The target is a DUF2218 domain-containing protein from Acinetobacter.

Target sequence: MKSTADIFTTDAARIAKRLVNHWKHKFEIEQESSSFTIIMPEAWVLLSPQPEHLHVSIEASEEKLSHLEHVVLDHLIRMGQTPLTATWTQV

Starting nanobody, numbered sequentially along the chain: QVQLVESGGGLVRPGGSLRLSCAASGSITDRWVLGWYRQAPGKQRELVARIESWAGPDYADSVKGRFTISRDNAKNAVYLQMNSLKPEDTAVYYCNAYNDEEVFPEYWGQGTQVTVSS

Modelled complex:
């Protein structure tokens, strides 16, 4: 199951980097260009920063997807120290 | 390992109040994220309220100003005070918890029914 969101922010690269730094000691991180993939047991989170938004893609089992949506958004809000909202679209 | 048990649900008239409790077996530290979700018949489960030690509580827009989440670490419990209840608040309410540092597993209670009806 895959879910995506575009989170409006002009600070996407900093927020994504801070989340990667927070989790790099727990999970494997892969970087491609300016994008990061956080690899978790049975799941992964793709962070793709853009100038005006952070694109987030989550792939997980149907059982775990909603939990990861909440976990990722909560951590992004903490990393940015600012209110952020996400509308998740399952693909 | 944590087990969660909800209580406090029931039937109430519109405008009334209920207080839900969730008792946890096991130790819940300040690194745990605690929440209340609800599921109405024929609808998907939705977040109602969430609390963690590093940020203030977060609420669904539909309940802001009416519901209050709180935690009592000494009693190993999380609460949801529900005021100004509306028929659209009718649902099964579930307690949820996870350790932020592990992400998985996620723990759920069995649910408690809240019915708001004339």
């Amino acid at each position: 199951m895959k879910s995506t969101a575009d989170i409006f922010t002009t600070d996407a690269a900093r927020i994504a980097k801070r989340l990667v730094n927070h989790w790099k000691h727990k999970f494997e991180i892969e970087q491609e260009s300016s994008s990061f993939t956080i690899i978790m047991p049975e799941a992964w989170v793709l962070l793709s920063p853009q100038p005006e938004h952070l694109h987030v893609s989550i792939e997980a089992s149907e059982e775990k997807l909603s939990h990861l949506e909440h976990v990722v958004l909560d951590h992004l809000i903490r990393m940015g120290q600012t209110p952020l909202t996400a509308t998740w679209t399952q693909v | 390992q944590v087990q969660l048990v909800e209580s406090g649900g029931g039937l109430v008239r519109p405008g009334g109040s209920l207080r839900l409790s969730c008792a946890a077996s096991g130790s819940i530290t300040d690194r745990w994220v605690l929440g209340w979700y609800r599921q109405a018949p024929g609808k998907q489960r939705e977040l109602v309220a969430r609390i963690e030690s590093w940020a203030g509580p977060d609420y669904a827009d539909s309940v802001k100003g009416r519901f209050t989440i709180s935690r009592d670490n000494a009693k190993n419990a999380v609460y949801l005070q529900m005021n100004s209840l509306k028929p659209e608040d009718t649902a099964v309410y579930y307690c949820n918890a996870y350790n932020d540092e592990e992400v998985f597993p996620e723990y759920w209670g069995q649910g408690t029914q809240v019915t708001v009806s004339s």

All structures and outcomes here come from computation, and none has been measured.

## Step 1: P105E

Is P105E, in the binder's CDR3, predicted to hurt binding? Yes, it is, so the starting design stays. Neither version can be placed reliably on the target, leaving no contacts to explain the loss.

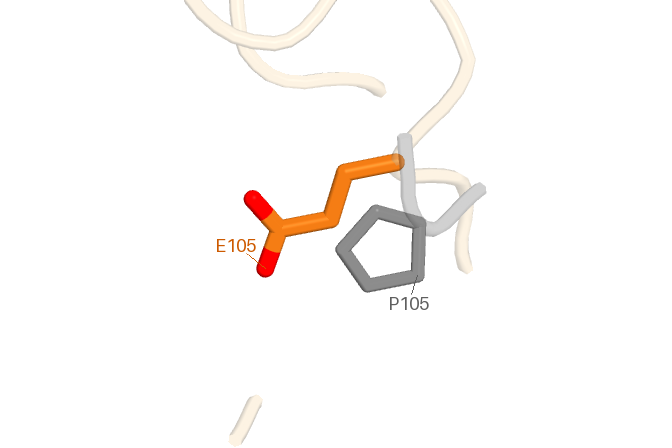
P105E, with the old binder overlaid on the new pose, the old side chain gray and the new one orange; target residues, blue in these close-ups, are too distant to appear. Only one of the repeated predictions is pictured each time, with dashes for its possible hydrogen bonds; the text follows the consensus of the predictions, so the two can differ.

## Step 2: E106L

Would you expect E106L in CDR3 to destabilise the complex? No, stability likely stays about the same. The binder now takes a defined position, with leucine against the target's H67, but this brings no clear advantage and E106 stays.

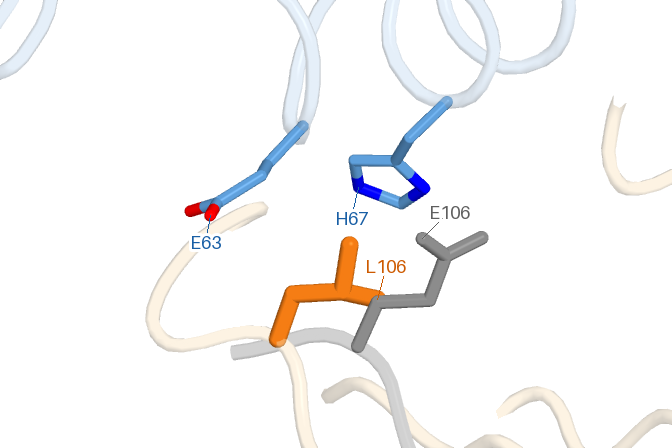
E106L with target residues E63 and H67.

## Step 3: F104L

Does F104L in CDR3 make a better binder than the best design so far? No, it is predicted to be poorer. Leucine is smaller and lacks the aromatic ring, but with both poses uncertain, the cause is unclear.

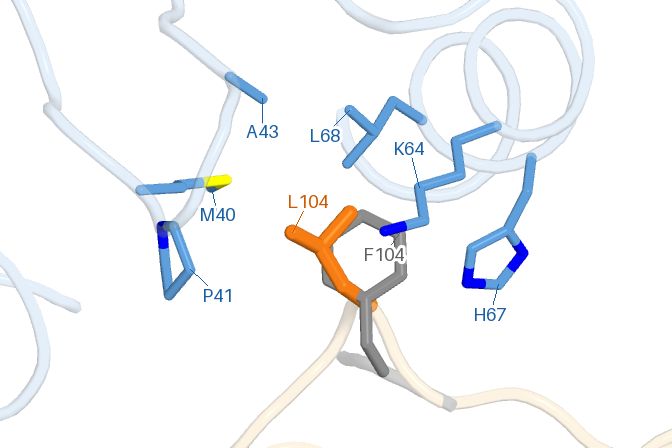
F104L with target residues M40, P41, A43, K64, H67 and L68.

## Step 4: F104Y

Does F104Y hurt predicted binding? Yes, and F104 stays. Tyrosine keeps the ring and adds a hydroxyl, but again there is no dependable pose to interpret.

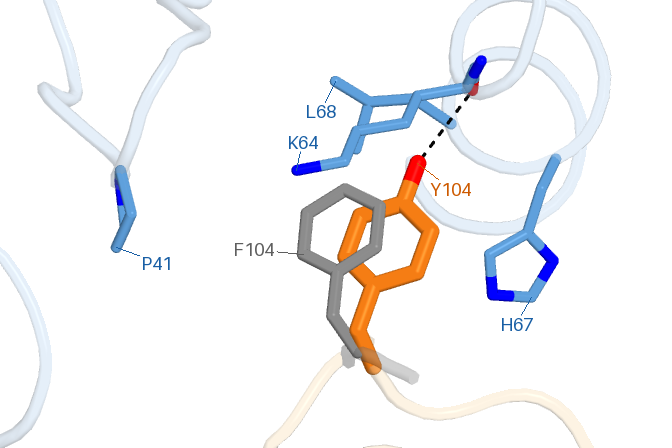
F104Y with target residues P41, K64, H67 and L68.

## Step 5: Y98V

Would you expect Y98V in CDR3 to destabilise the complex? Yes, it likely does, so Y98 stays. Valine gives up both ring and hydroxyl, though the unsettled poses cannot show which matters.

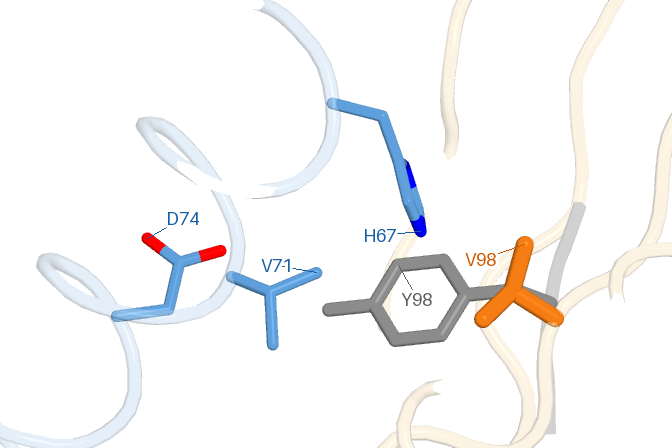
Y98V with target residues H67, V71 and D74.

## Step 6: R31D

Does R31D in CDR1 improve on the best design so far? Yes, it is the better predicted binder and is carried forward. The binder now settles onto the target, although D31 makes no consistent contact. Reversing the charge may ease the approach to a positive patch, but the contacts do not establish this.

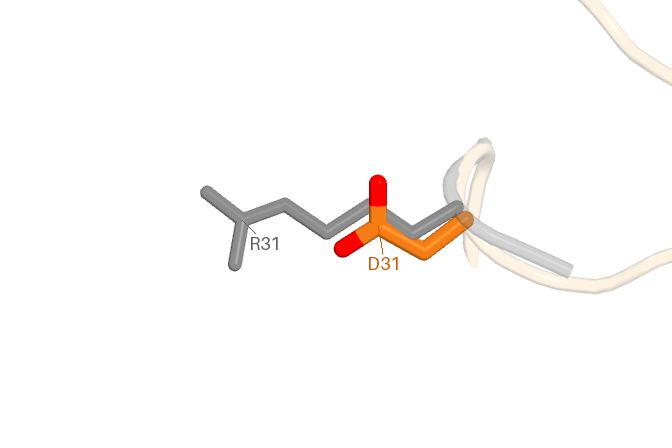
R31D, with no target residue near enough to be drawn.

## Step 7: F104I

Is F104I predicted to hurt binding? No, binding is essentially unchanged, and F104 stays. Phenylalanine rests against the target's K64, H67 and L68. Isoleucine trades H67 for M40 and gains a backbone hydrogen bond to K64.

The pose also shifts. The binder's R50, E52 and W54 pick up contacts with the target's D74, R78 and H75 respectively, while D100 loses its salt bridge to R78 and V103 leaves V71. These changes seem to cancel.

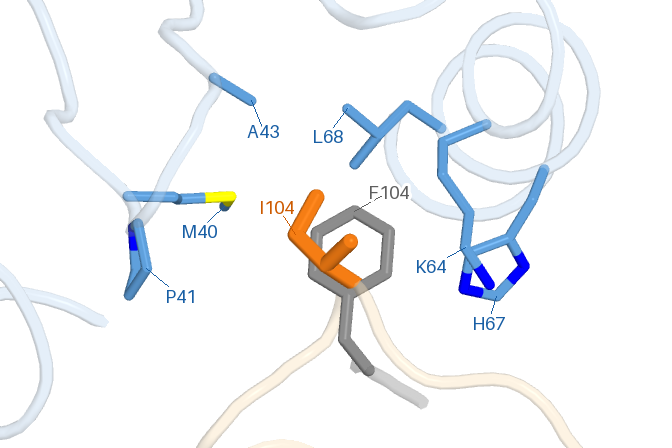
F104I with target residues M40, P41, A43, K64, H67 and L68.

## Step 8: V103A

Would you expect V103A in CDR3 to destabilise the complex? Yes, the predicted loss is large, and V103 stays. Valine nestles among the target's W23, F27 and V71 while its backbone hydrogen-bonds to H67. With alanine, the pose becomes unreliable, suggesting that filling this hydrophobic patch anchors the loop.

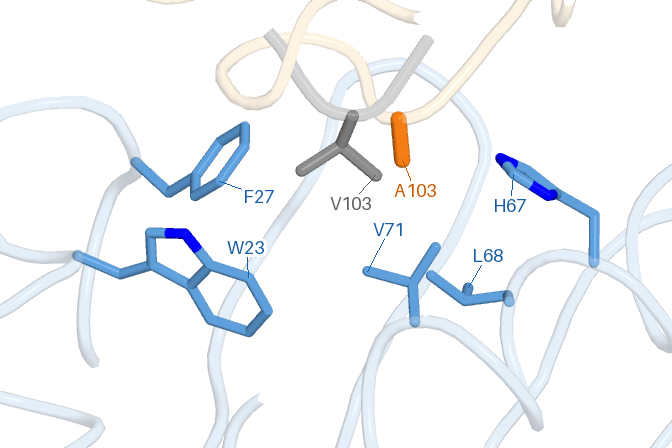
V103A with target residues W23, F27, H67, L68 and V71.

## Step 9: Y98Q

Does Y98Q give a better binder than the best design so far? No, it is predicted to be far poorer and is dropped. Tyrosine lies against the target's H67 and V71, whereas glutamine leaves the binder without a settled position. Like valine earlier, it probably cannot replace the broad ring.

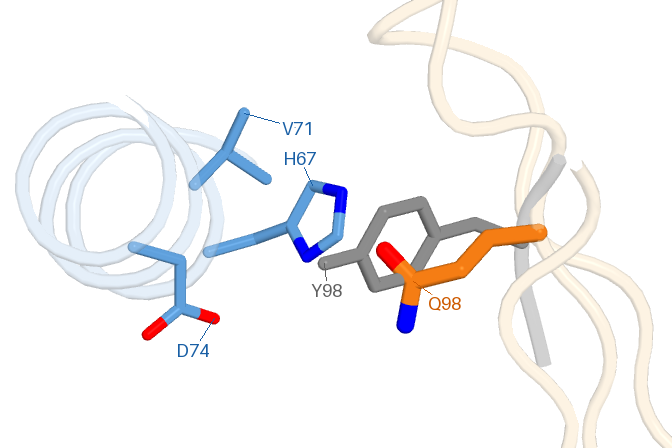
Y98Q with target residues H67, V71 and D74.

## Step 10: D100Y

Does D100Y in CDR3 hurt predicted binding? No, it helps greatly and joins R31D in the best design so far. Aspartate forms a salt bridge with the target's R78. Tyrosine instead lies against H75 and R78, with a backbone hydrogen bond to H75, so covering these side chains appears to be worth more than pairing charges.

Elsewhere, the binder's Y37 and Y98 gain hydrogen bonds to the target's H70 and D74 respectively, and F104 reaches M40, while E106 loses its hydrogen bond to H67.

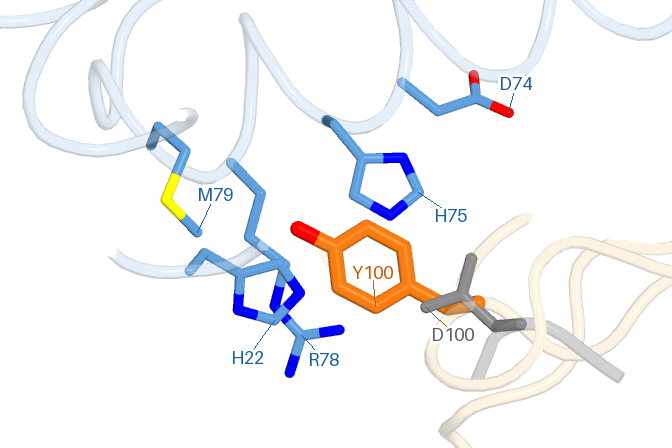
D100Y with target residues H22, D74, H75, R78 and M79.

## Step 11: P105E

Would you expect P105E to destabilise this newer complex? No, stability likely stays about the same, and P105 is kept. Neither residue touches the target consistently, and nearby gains and losses seem to balance: the binder's F104, for instance, reaches the target's F27 as V103 leaves it. The same mutation hurt in step 1, so its effect depends on the surrounding design.

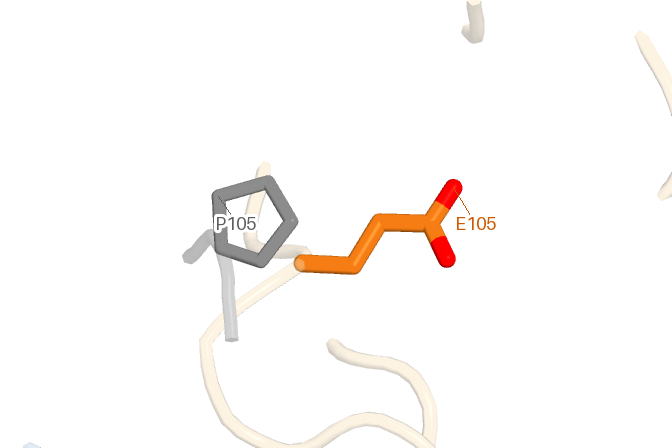
P105E, with no target residue near enough to be drawn.

## Step 12: E52L

Does E52L in CDR2 improve on the best design so far? Yes, it is predicted to be far better and is carried forward. Glutamate puts a negative charge beside the target's negative D74. Leucine rests against D74 instead, and the binder's W54 gains contact with D74 and I77. Relief of repulsion and a closer fit probably both contribute.

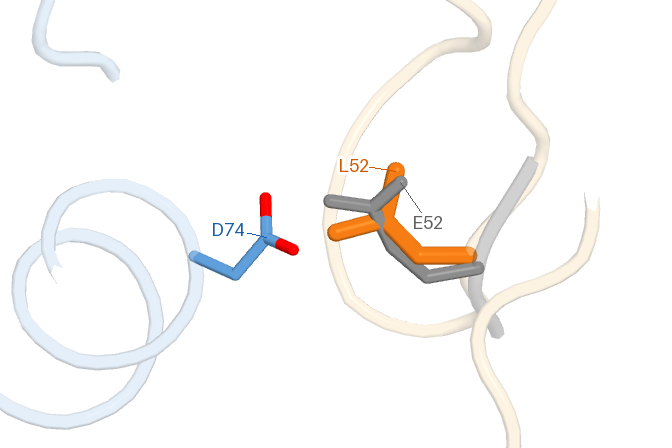
E52L with target residue D74.

## Step 13: F104L

Does F104L hurt predicted binding in this design? No, unlike in step 3, binding is essentially unchanged, and F104 stays. Phenylalanine touches the target's M40, K64, H67 and L68. Leucine keeps M40, reaches F27 and P41, and forms a backbone hydrogen bond to H67, though the binder's E102 loses its salt bridge to the target's K26. Once the pose is established, this site seems to accept different hydrophobic shapes.

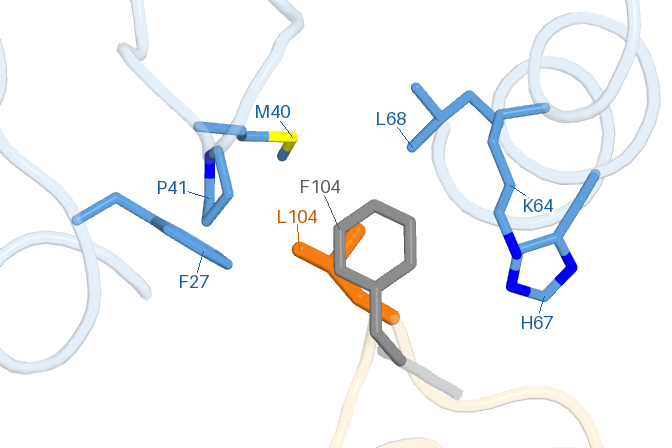
F104L with target residues F27, M40, P41, K64, H67 and L68.

## Step 14: W54M

Would you expect W54M in CDR2 to destabilise the complex? Yes, probably severely, so W54 stays. Tryptophan covers the target's D74, I77 and R78 and hydrogen-bonds to the backbone of D74. Methionine, lacking the wide ring and its NH donor, makes no lasting contact. A salt bridge that the binder's D31 has by now formed with R78 also disappears, and gains elsewhere apparently fail to compensate.

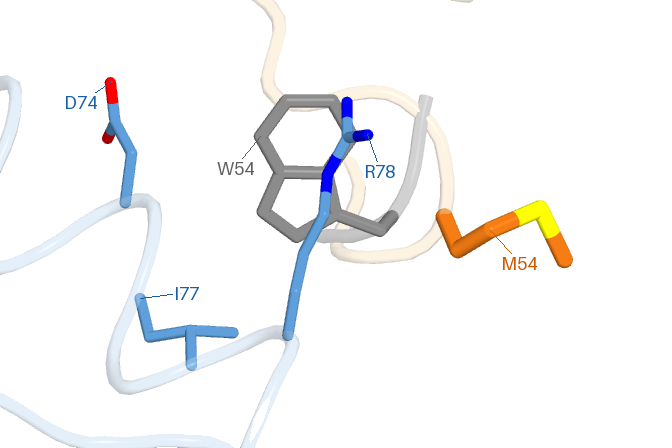
W54M with target residues D74, I77 and R78.

## Step 15: Y100M

Does Y100M make a better binder than the best design so far? No, it is predicted to be far poorer and is dropped. Methionine keeps the contacts with the target's H75 and R78, including the backbone hydrogen bond, but misses H22, which tyrosine now reaches. The binder's E102 also loses its salt bridge to K26. Since aspartate also does worse here, the ring's breadth probably matters.

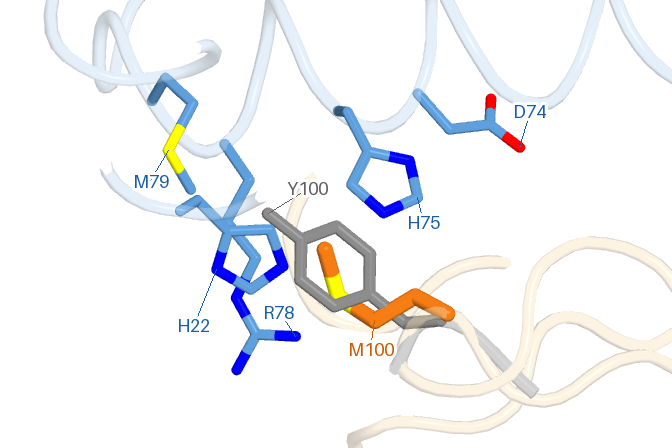
Y100M with target residues H22, D74, H75, R78 and M79.

## Step 16: V33Y

Is V33Y in CDR1 predicted to hurt binding? Yes, badly, and V33 stays. Valine only grazes the target's D74, while tyrosine presses against it and hydrogen-bonds to R78. However, the binder's D31, Y37 and L52 lose their contacts with R78, H70 and D74 respectively. The bulky ring seems to crowd out more than it adds.

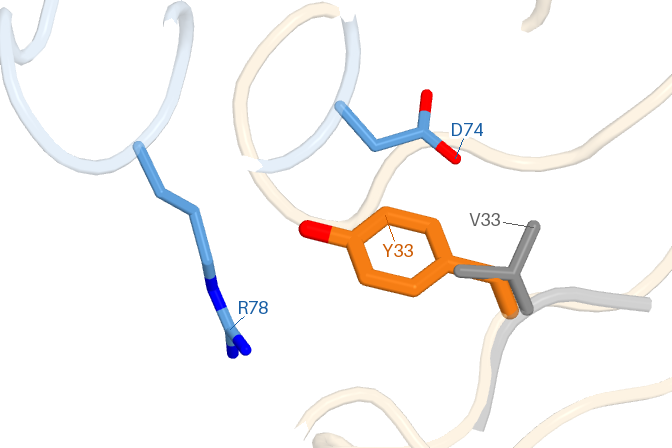
V33Y with target residues D74 and R78.

## Step 17: Y98R

Would you expect Y98R to destabilise the complex? Yes, the predicted loss is large, and Y98 stays. Tyrosine lies against the target's H67 and V71 and hydrogen-bonds to D74. Arginine keeps V71 and forms a salt bridge with D74 but loses H67, while the binder's Y37 and Y100 lose H70 and H22 respectively. Charge pairing appears to be a poor substitute for the ring's fit.

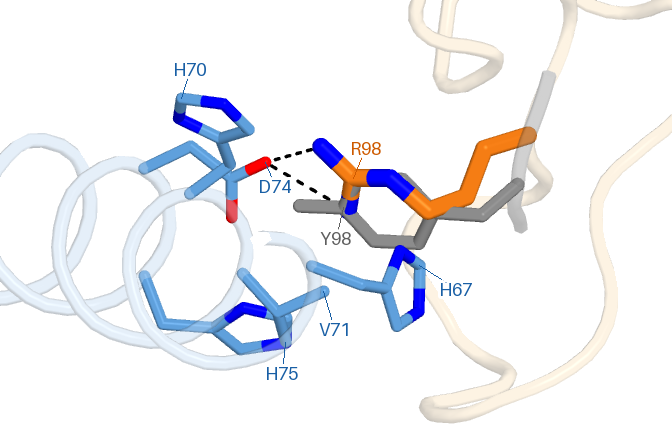
Y98R with target residues H67, H70, V71, D74 and H75.

## What this target wants

The best design overall combines R31D, D100Y and E52L. Its interface is confidently modelled, and its predicted binding is far better than at the start.

Final sequence: QVQLVESGGGLVRPGGSLRLSCAASGSITDDWVLGWYRQAPGKQRELVARILSWAGPDYADSVKGRFTISRDNAKNAVYLQMNSLKPEDTAVYYCNAYNYEEVFPEYWGQGTQVTVSS

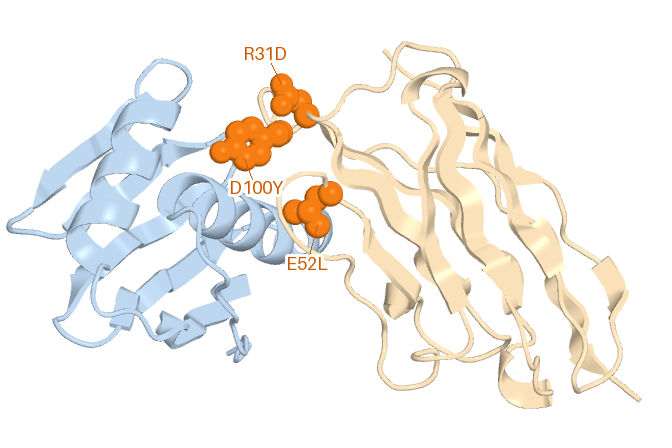
The final complex, with the target pale blue, the binder pale orange and side chains that differ from the start as orange spheres.

The predictions favor aromatic side chains along the target's helical surface from H67 to R78: binder Y98 over H67 and V71, Y100 against H22, H75 and R78, and W54 across D74, I77 and R78. They also favor valine at binder position 103, filling the patch of W23, F27 and V71, and an uncharged leucine at 52 beside D74. Position 104 suits a hydrophobic side chain but tolerates some variety in an established pose.

Polar contacts complete the modelled interface. The binder's D31, R50 and E102 pair with the target's R78, D74 and K26 respectively, and framework Y37 hydrogen-bonds to H70. Of these binder positions, only 31 is tested directly.

The predictions argue against replacing the rings at 54, 98 or 100, shrinking 103, adding bulk at 33, or keeping arginine at 31 or glutamate at 52. A new salt bridge or hydrogen bond is unlikely to help if it disrupts the surrounding fit.